Interviewer: The target is a TIGR01244 family phosphatase from Parahaliea mediterranea: MNIVELAPGVGASEQIDPRDMPAIAAAGYKVVLNNRPDGEVPGQPGSAEIAAAAAAHGLEYRYLPVTAMNFPGAALADVAAAFDGDGPVLAYCRSGTRSTNLWVVSRPAGERADARERARQLGYDLSMADRLLAGH

The starting nanobody, numbered sequentially along its chain, is: QVQLQESGGGLVQAGGSLRLSCKASGIIFSLYLVTWYRQAPGKERELVALIYPDGTTKTVDSVKGRFTISRDNVQNTVYLEMNNLKPEDTAVYYCNAIEQYDFRGYWGQGTQVTVSS

Modelled complex:
């Protein structure tokens, strides 16, 4: 499991496994945010399975699945609440890229340029965030 | 190595038609959100039309009814059919592809469309 710190208290990760929950909790995260729709690949840990593992370790679980088909998948205020709520958040999808694009678009307007540059320096492709923020 | 190659641009009289093509190598376009953008001199790049992996499309109001985006999965090519062209449509047209799950994006180098009055 490879966690990339997007900001203090905000991590992005590739697909996690239920067995990662002790390490996630030990790293200080309080919320697991799942941005990966169930059923993308055979053997993918499902939302219910991850939620149960998170609960067993005292972590809040949130499910906000997205693909390019429905990005950002919810009202931006709800996406922002998922990242800015109840303590340190680990967001994940397949590679962390969808989660990072969601984080960028959910920032307050005055913070988006810095968030975008941070995510770009970390190596994330921001094509989808850029498209949304340009009004598309 | 992924490459997107636009073609079909050129000089056309107002009221005329052109068909742009964007051919991909190194990716399978049916797994991608494919978008045509355009950029006129001194202006920001703007979205024109897009096609989703499921085949649904979107076209911006300024070209609605005149431009149509389509995809040929056998040839791994996306088209922009442009009818009733106006001088305002003069721009470099770019193809962009975003993979639906990992959001990896690619750009072509562009093809010039010039509409004379």

Designer: All structures and effects here come from computer predictions, not measurements.

Interviewer: Should Leu33Glu, Gln100Glu, Phe103Leu and Gly105Ser go into affinity maturation together?

Designer: Yes, they are predicted to boost binding, and this variant becomes the working design. In CDR1, Glu33 trades leucine's packing on the target's Met128 for a salt bridge with Arg131 and a hydrogen bond to Met69's backbone. In CDR3, Glu100 keeps the backbone pairing with the target's Ala68 and adds hydrogen bonds to Thr67 and Met69's backbone. Leu103 occupies much the same site as phenylalanine, losing the target's Phe71 but reaching Thr97. Ser105 adds side-chain hydrogen bonds to the target's Asp125 and Ser127. The binder's Thr35 and Asp102 also gain hydrogen bonds. Better polar pairing probably helps, but no edit can be credited alone.

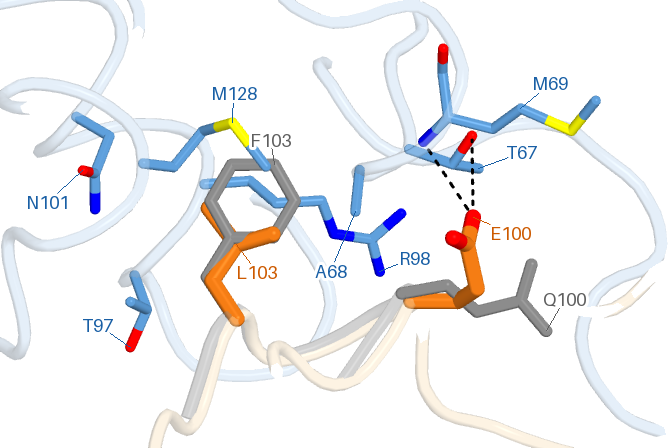
Phe103Leu and Gln100Glu near the target's Thr67, Ala68, Met69 and Met128, with old side chains gray, new ones orange and target residues blue. The close-ups each come from a single predicted structure, whose polar contacts are dashed; the description keeps to bonds found in a majority of the models.

Interviewer: Up, down or flat: how does Tyr52Trp affect binding?

Designer: Sharply down, in the prediction. This CDR2 residue rests against the target's Met69 with either ring, but the binder's Thr35 loses its hydrogen bond to the target's Arg131. The larger ring may shift the fit.

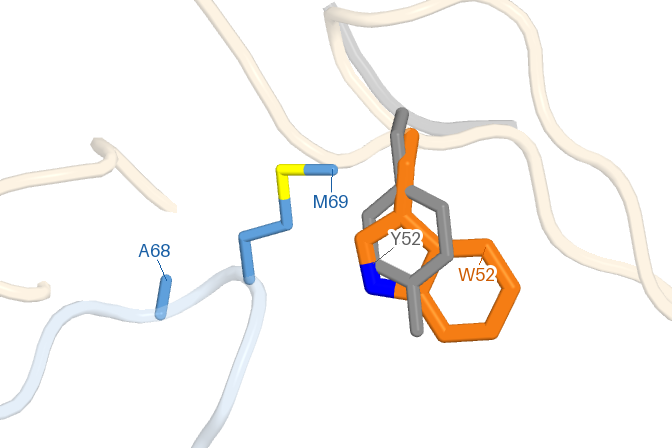
Tyr52Trp beside the target's Ala68 and Met69.

Interviewer: What does Tyr101Arg do to binding?

Designer: It greatly weakens predicted binding. The CDR3 tyrosine lies against the target's Glu40, Thr67 and Arg98, with a backbone hydrogen bond to Arg98. With arginine, no reliable binding arrangement emerges. Although Glu40 offers an opposite charge, losing the ring and placing a positive charge near Arg98 may matter more.

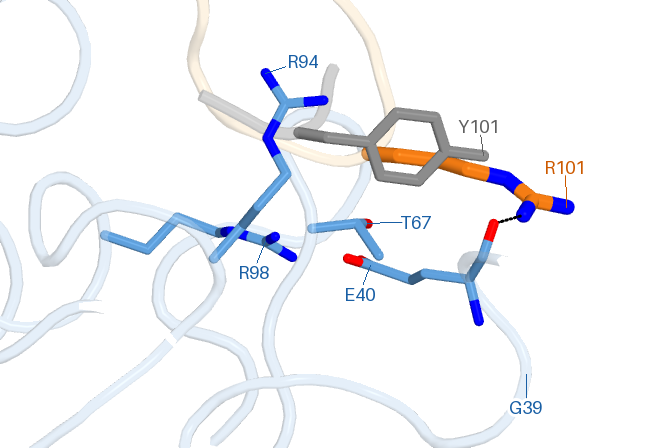
Tyr101Arg with the target's Glu40, Thr67, Arg94 and Arg98.

Interviewer: Do Glu33Tyr, Tyr52Gly, Arg104Asp and Ser105Thr improve recognition of the target?

Designer: No, predicted recognition is far worse, and the nanobody's placement becomes uncertain. Tyrosine cannot form Glu33's salt bridge to the target's Arg131, and glycine leaves no side chain to cover Met69. The other edits change CDR3 residues beside the target's Asp125. Any of them could contribute.

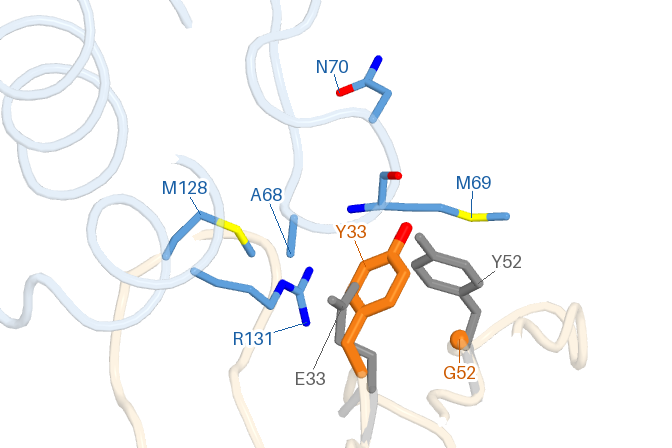
Glu33Tyr and Tyr52Gly laid onto the earlier design's pose, near the target's Met69 and Arg131.

Interviewer: Would Leu50Gln, Tyr52Ile, Glu100Ala and Asp102Tyr push affinity up or down?

Designer: Expected affinity goes far down, with no dependable docking. Alanine lacks Glu100's hydrogen-bonding side chain, and tyrosine lacks the charge that pairs Asp102 with the target's Arg94. Those are plausible causes, though the CDR2 edits also alter side chains near the target's Arg131 and Met69.

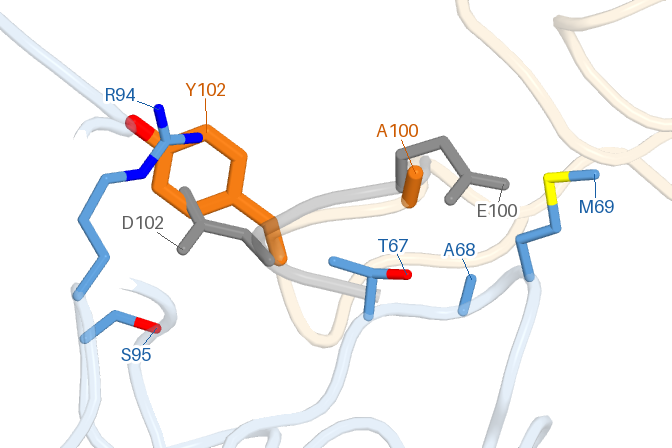
Asp102Tyr and Glu100Ala laid onto the earlier design's pose, with the target's Thr67, Met69, Arg94 and Ser95.

Interviewer: Is Glu33Arg worth taking into affinity maturation?

Designer: No, it is predicted to undermine binding severely. Glutamate pairs with the target's Arg131 and accepts a hydrogen bond from Met69's backbone. Arginine suits neither role and would face a like charge, which probably explains why no convincing complex forms.

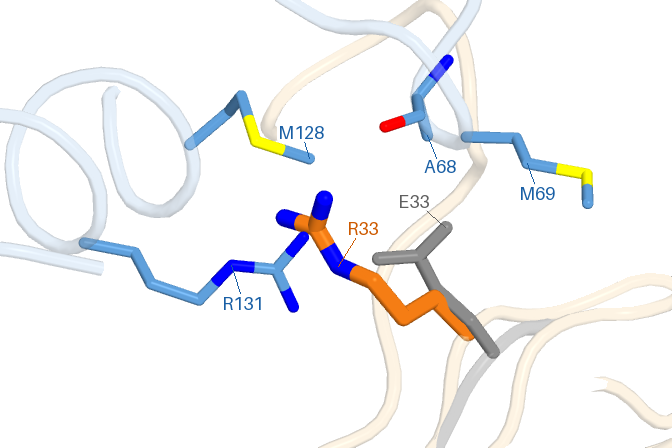
Glu33Arg laid onto the earlier design's pose, near the target's Met69 and Arg131.

Interviewer: Up, down or flat for Ile98Gly?

Designer: Steeply down, as modelled. This CDR3 isoleucine sits against the target's Ser127 and Met128, and with glycine the binding position is unresolved. Removing the side chain probably leaves a gap and may loosen the loop.

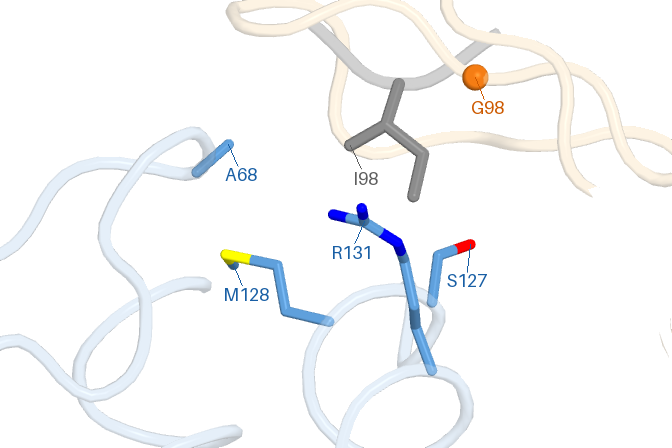
Ile98Gly with the target's Ser127 and Met128.

Interviewer: How does binding respond to Leu50Ile, Lys58Glu, Ile98Phe and Glu99Pro?

Designer: It is predicted to weaken greatly, and no clear orientation emerges. Of these residues, only Ile98 has substantial contact in the working design. Phenylalanine might crowd the target's Ser127 and Met128, or proline might distort CDR3, but the effects cannot be separated.

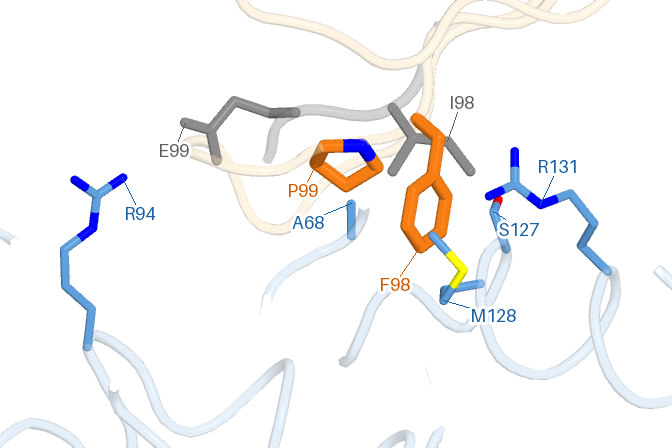
Ile98Phe and Glu99Pro laid onto the earlier design's pose, with the target's Arg94, Ser127 and Met128.

Interviewer: Is the target better recognized with Ile98Leu, Tyr101Trp, Asp102Asn and Ser105Leu?

Designer: No, computed recognition deteriorates badly, leaving no trustworthy arrangement. The first two edits reshape packing side chains in CDR3. Asparagine removes the charge facing the target's Arg94, while Leu105 lacks the hydroxyl that bonds to its Asp125 and Ser127. Even modest chemical changes may add up.

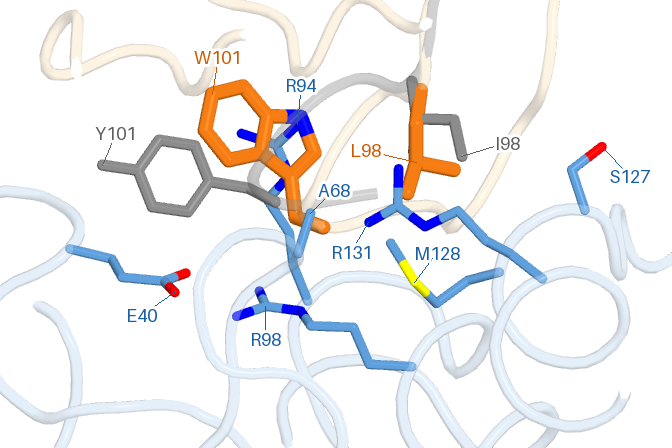
Tyr101Trp and Ile98Leu laid onto the earlier design's pose, with the target's Glu40, Arg98, Ser127 and Met128.

Interviewer: Which way do you think Thr35Ile, Glu99Tyr, Asp102Ile and Arg104Lys move affinity?

Designer: Far down, by prediction, with the docking in doubt. Isoleucine side chains cannot reproduce Thr35's hydrogen bond to the target's Arg131, or Asp102's bonds to Arg94 and Ser95. The binder's Glu99 and Arg104 only graze the target, so I suspect the lost polar pairs, though neither is tested alone.

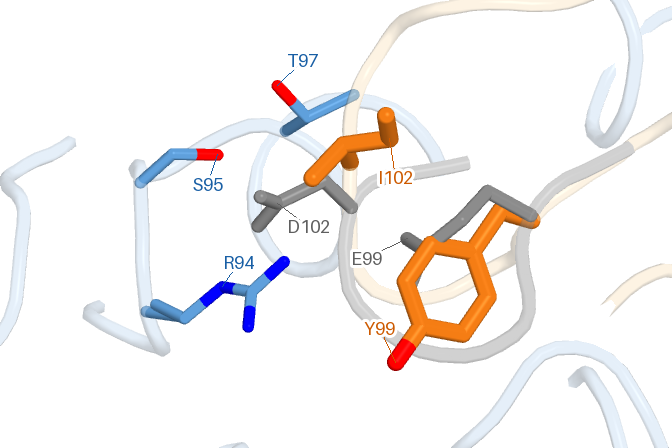
Asp102Ile and Glu99Tyr laid onto the earlier design's pose, near the target's Arg94 and Ser95.

Interviewer: Should affinity maturation include Leu103Ser?

Designer: No, modelled binding suffers heavily. Leucine nestles among the target's Ala68, Thr97, Arg98, Asn101 and Met128, whereas the serine variant finds no settled position. Both leucine and the original phenylalanine fit here, suggesting that this site needs hydrophobic bulk.

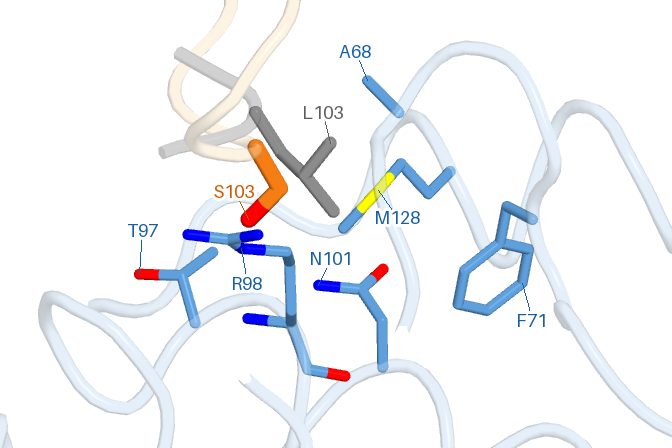
Leu103Ser among the target's Ala68, Thr97, Arg98, Asn101 and Met128.

Interviewer: Is binding up, down or flat with Tyr101Leu?

Designer: Predicted binding is far down, and the complex is poorly defined. Leucine is hydrophobic but lacks tyrosine's flat ring and hydroxyl. Since arginine also fares badly, I infer that the surface around the target's Glu40, Thr67 and Arg98 prefers tyrosine's particular shape.

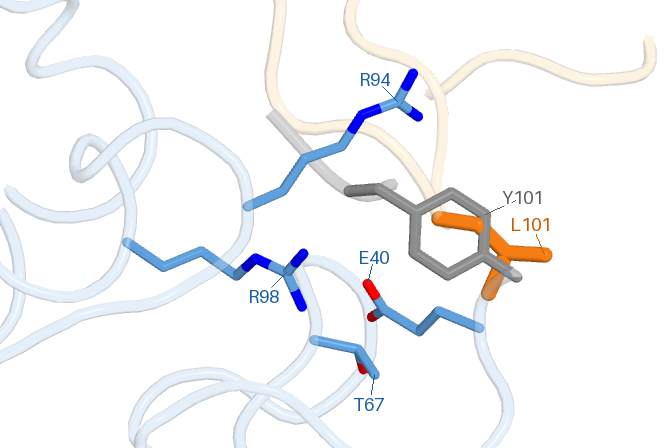
Tyr101Leu with the target's Glu40, Thr67 and Arg98.

Interviewer: What do Glu99Asp, Glu100Phe, Leu103Phe and Ser105Gly do to binding?

Designer: They weaken it greatly in the prediction, and no credible placement remains. Phe100 cannot make glutamate's side-chain hydrogen bonds to the target's Thr67 and Met69, and Gly105 gives up serine's hydroxyl. Phe103 and Gly105 both occur in the starting complex, so suspicion leans toward the edits at 99 and 100, without proof.

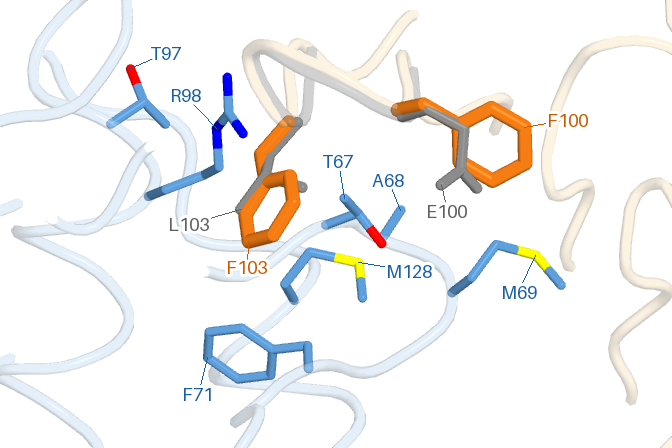
Leu103Phe and Glu100Phe with the target's Thr67, Met69, Phe71 and Met128.

Interviewer: Does Pro53Thr improve recognition?

Designer: Yes, predicted recognition improves, and this variant becomes the working design. The CDR2 proline has no consistent target contact, and threonine only brushes the target's Met69, so the contacts don't explain the gain. Replacing proline might let the loop settle more comfortably.

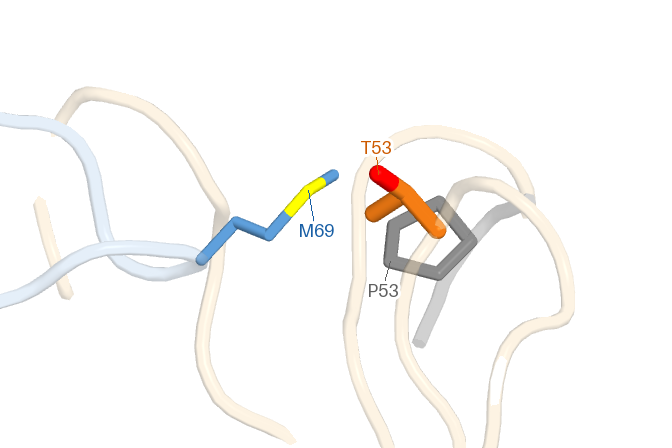
Pro53Thr near the target's Met69.

Interviewer: What is your view of Ile98Val: affinity up or down?

Designer: Expected affinity is far down. Valine, one carbon smaller, still meets the target's Met128 but no longer packs against Ser127. Together with the glycine result, that suggests isoleucine's full reach matters.

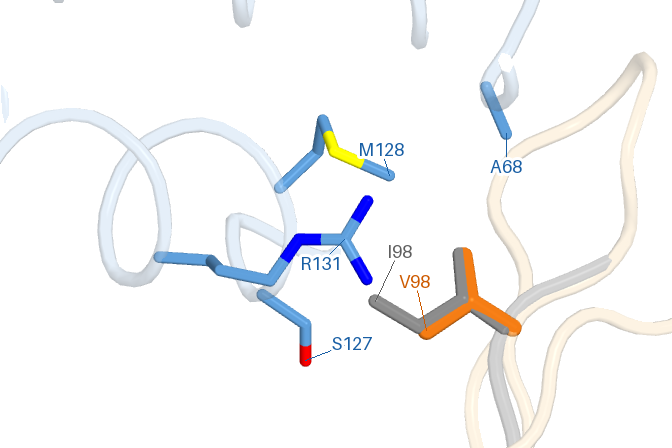
Ile98Val with the target's Ser127 and Met128.

Interviewer: Which design comes out best overall?

Designer: The one carrying Leu33Glu, Pro53Thr, Gln100Glu, Phe103Leu and Gly105Ser. It is predicted to bind far better than the start, with a confidently modelled interface: QVQLQESGGGLVQAGGSLRLSCKASGIIFSLYEVTWYRQAPGKERELVALIYTDGTTKTVDSVKGRFTISRDNVQNTVYLEMNNLKPEDTAVYYCNAIEEYDLRSYWGQGTQVTVSS

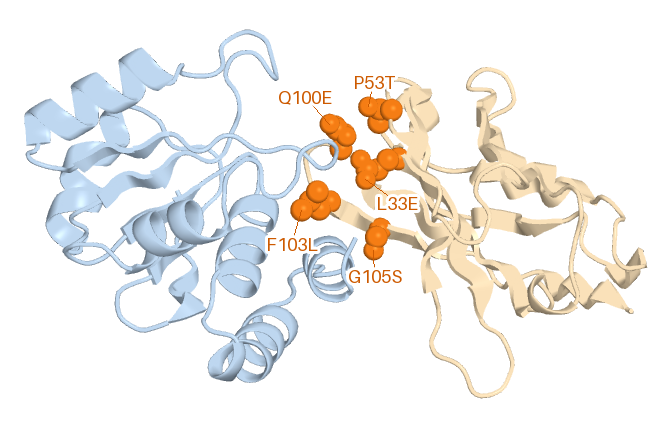
The final complex, with the target pale blue, the binder pale orange and side chains that differ from the start as orange spheres.

Interviewer: What does this target want from a binder?

Designer: The predictions favor closely fitted packing supported by polar pairs. Single edits make the clearest case for the binder's Ile98 and Leu103 against the target's Met128, Tyr101 beside its Glu40 and Thr67, and Tyr52 on its Met69. They also favor acidic Glu33 facing the target's Arg131, and threonine over proline at binder position 53.

Contacts and combined edits suggest keeping the binder's Asp102 for the target's Arg94, Glu100 for its Thr67 to Met69 stretch, and small hydroxyl side chains at 35 and 105 for its Arg131 and Asp125, respectively.

On the binder, the predictions argue against a positive charge at 33, smaller side chains at 98, a small polar one at 103, arginine or leucine at 101, and a larger ring at 52.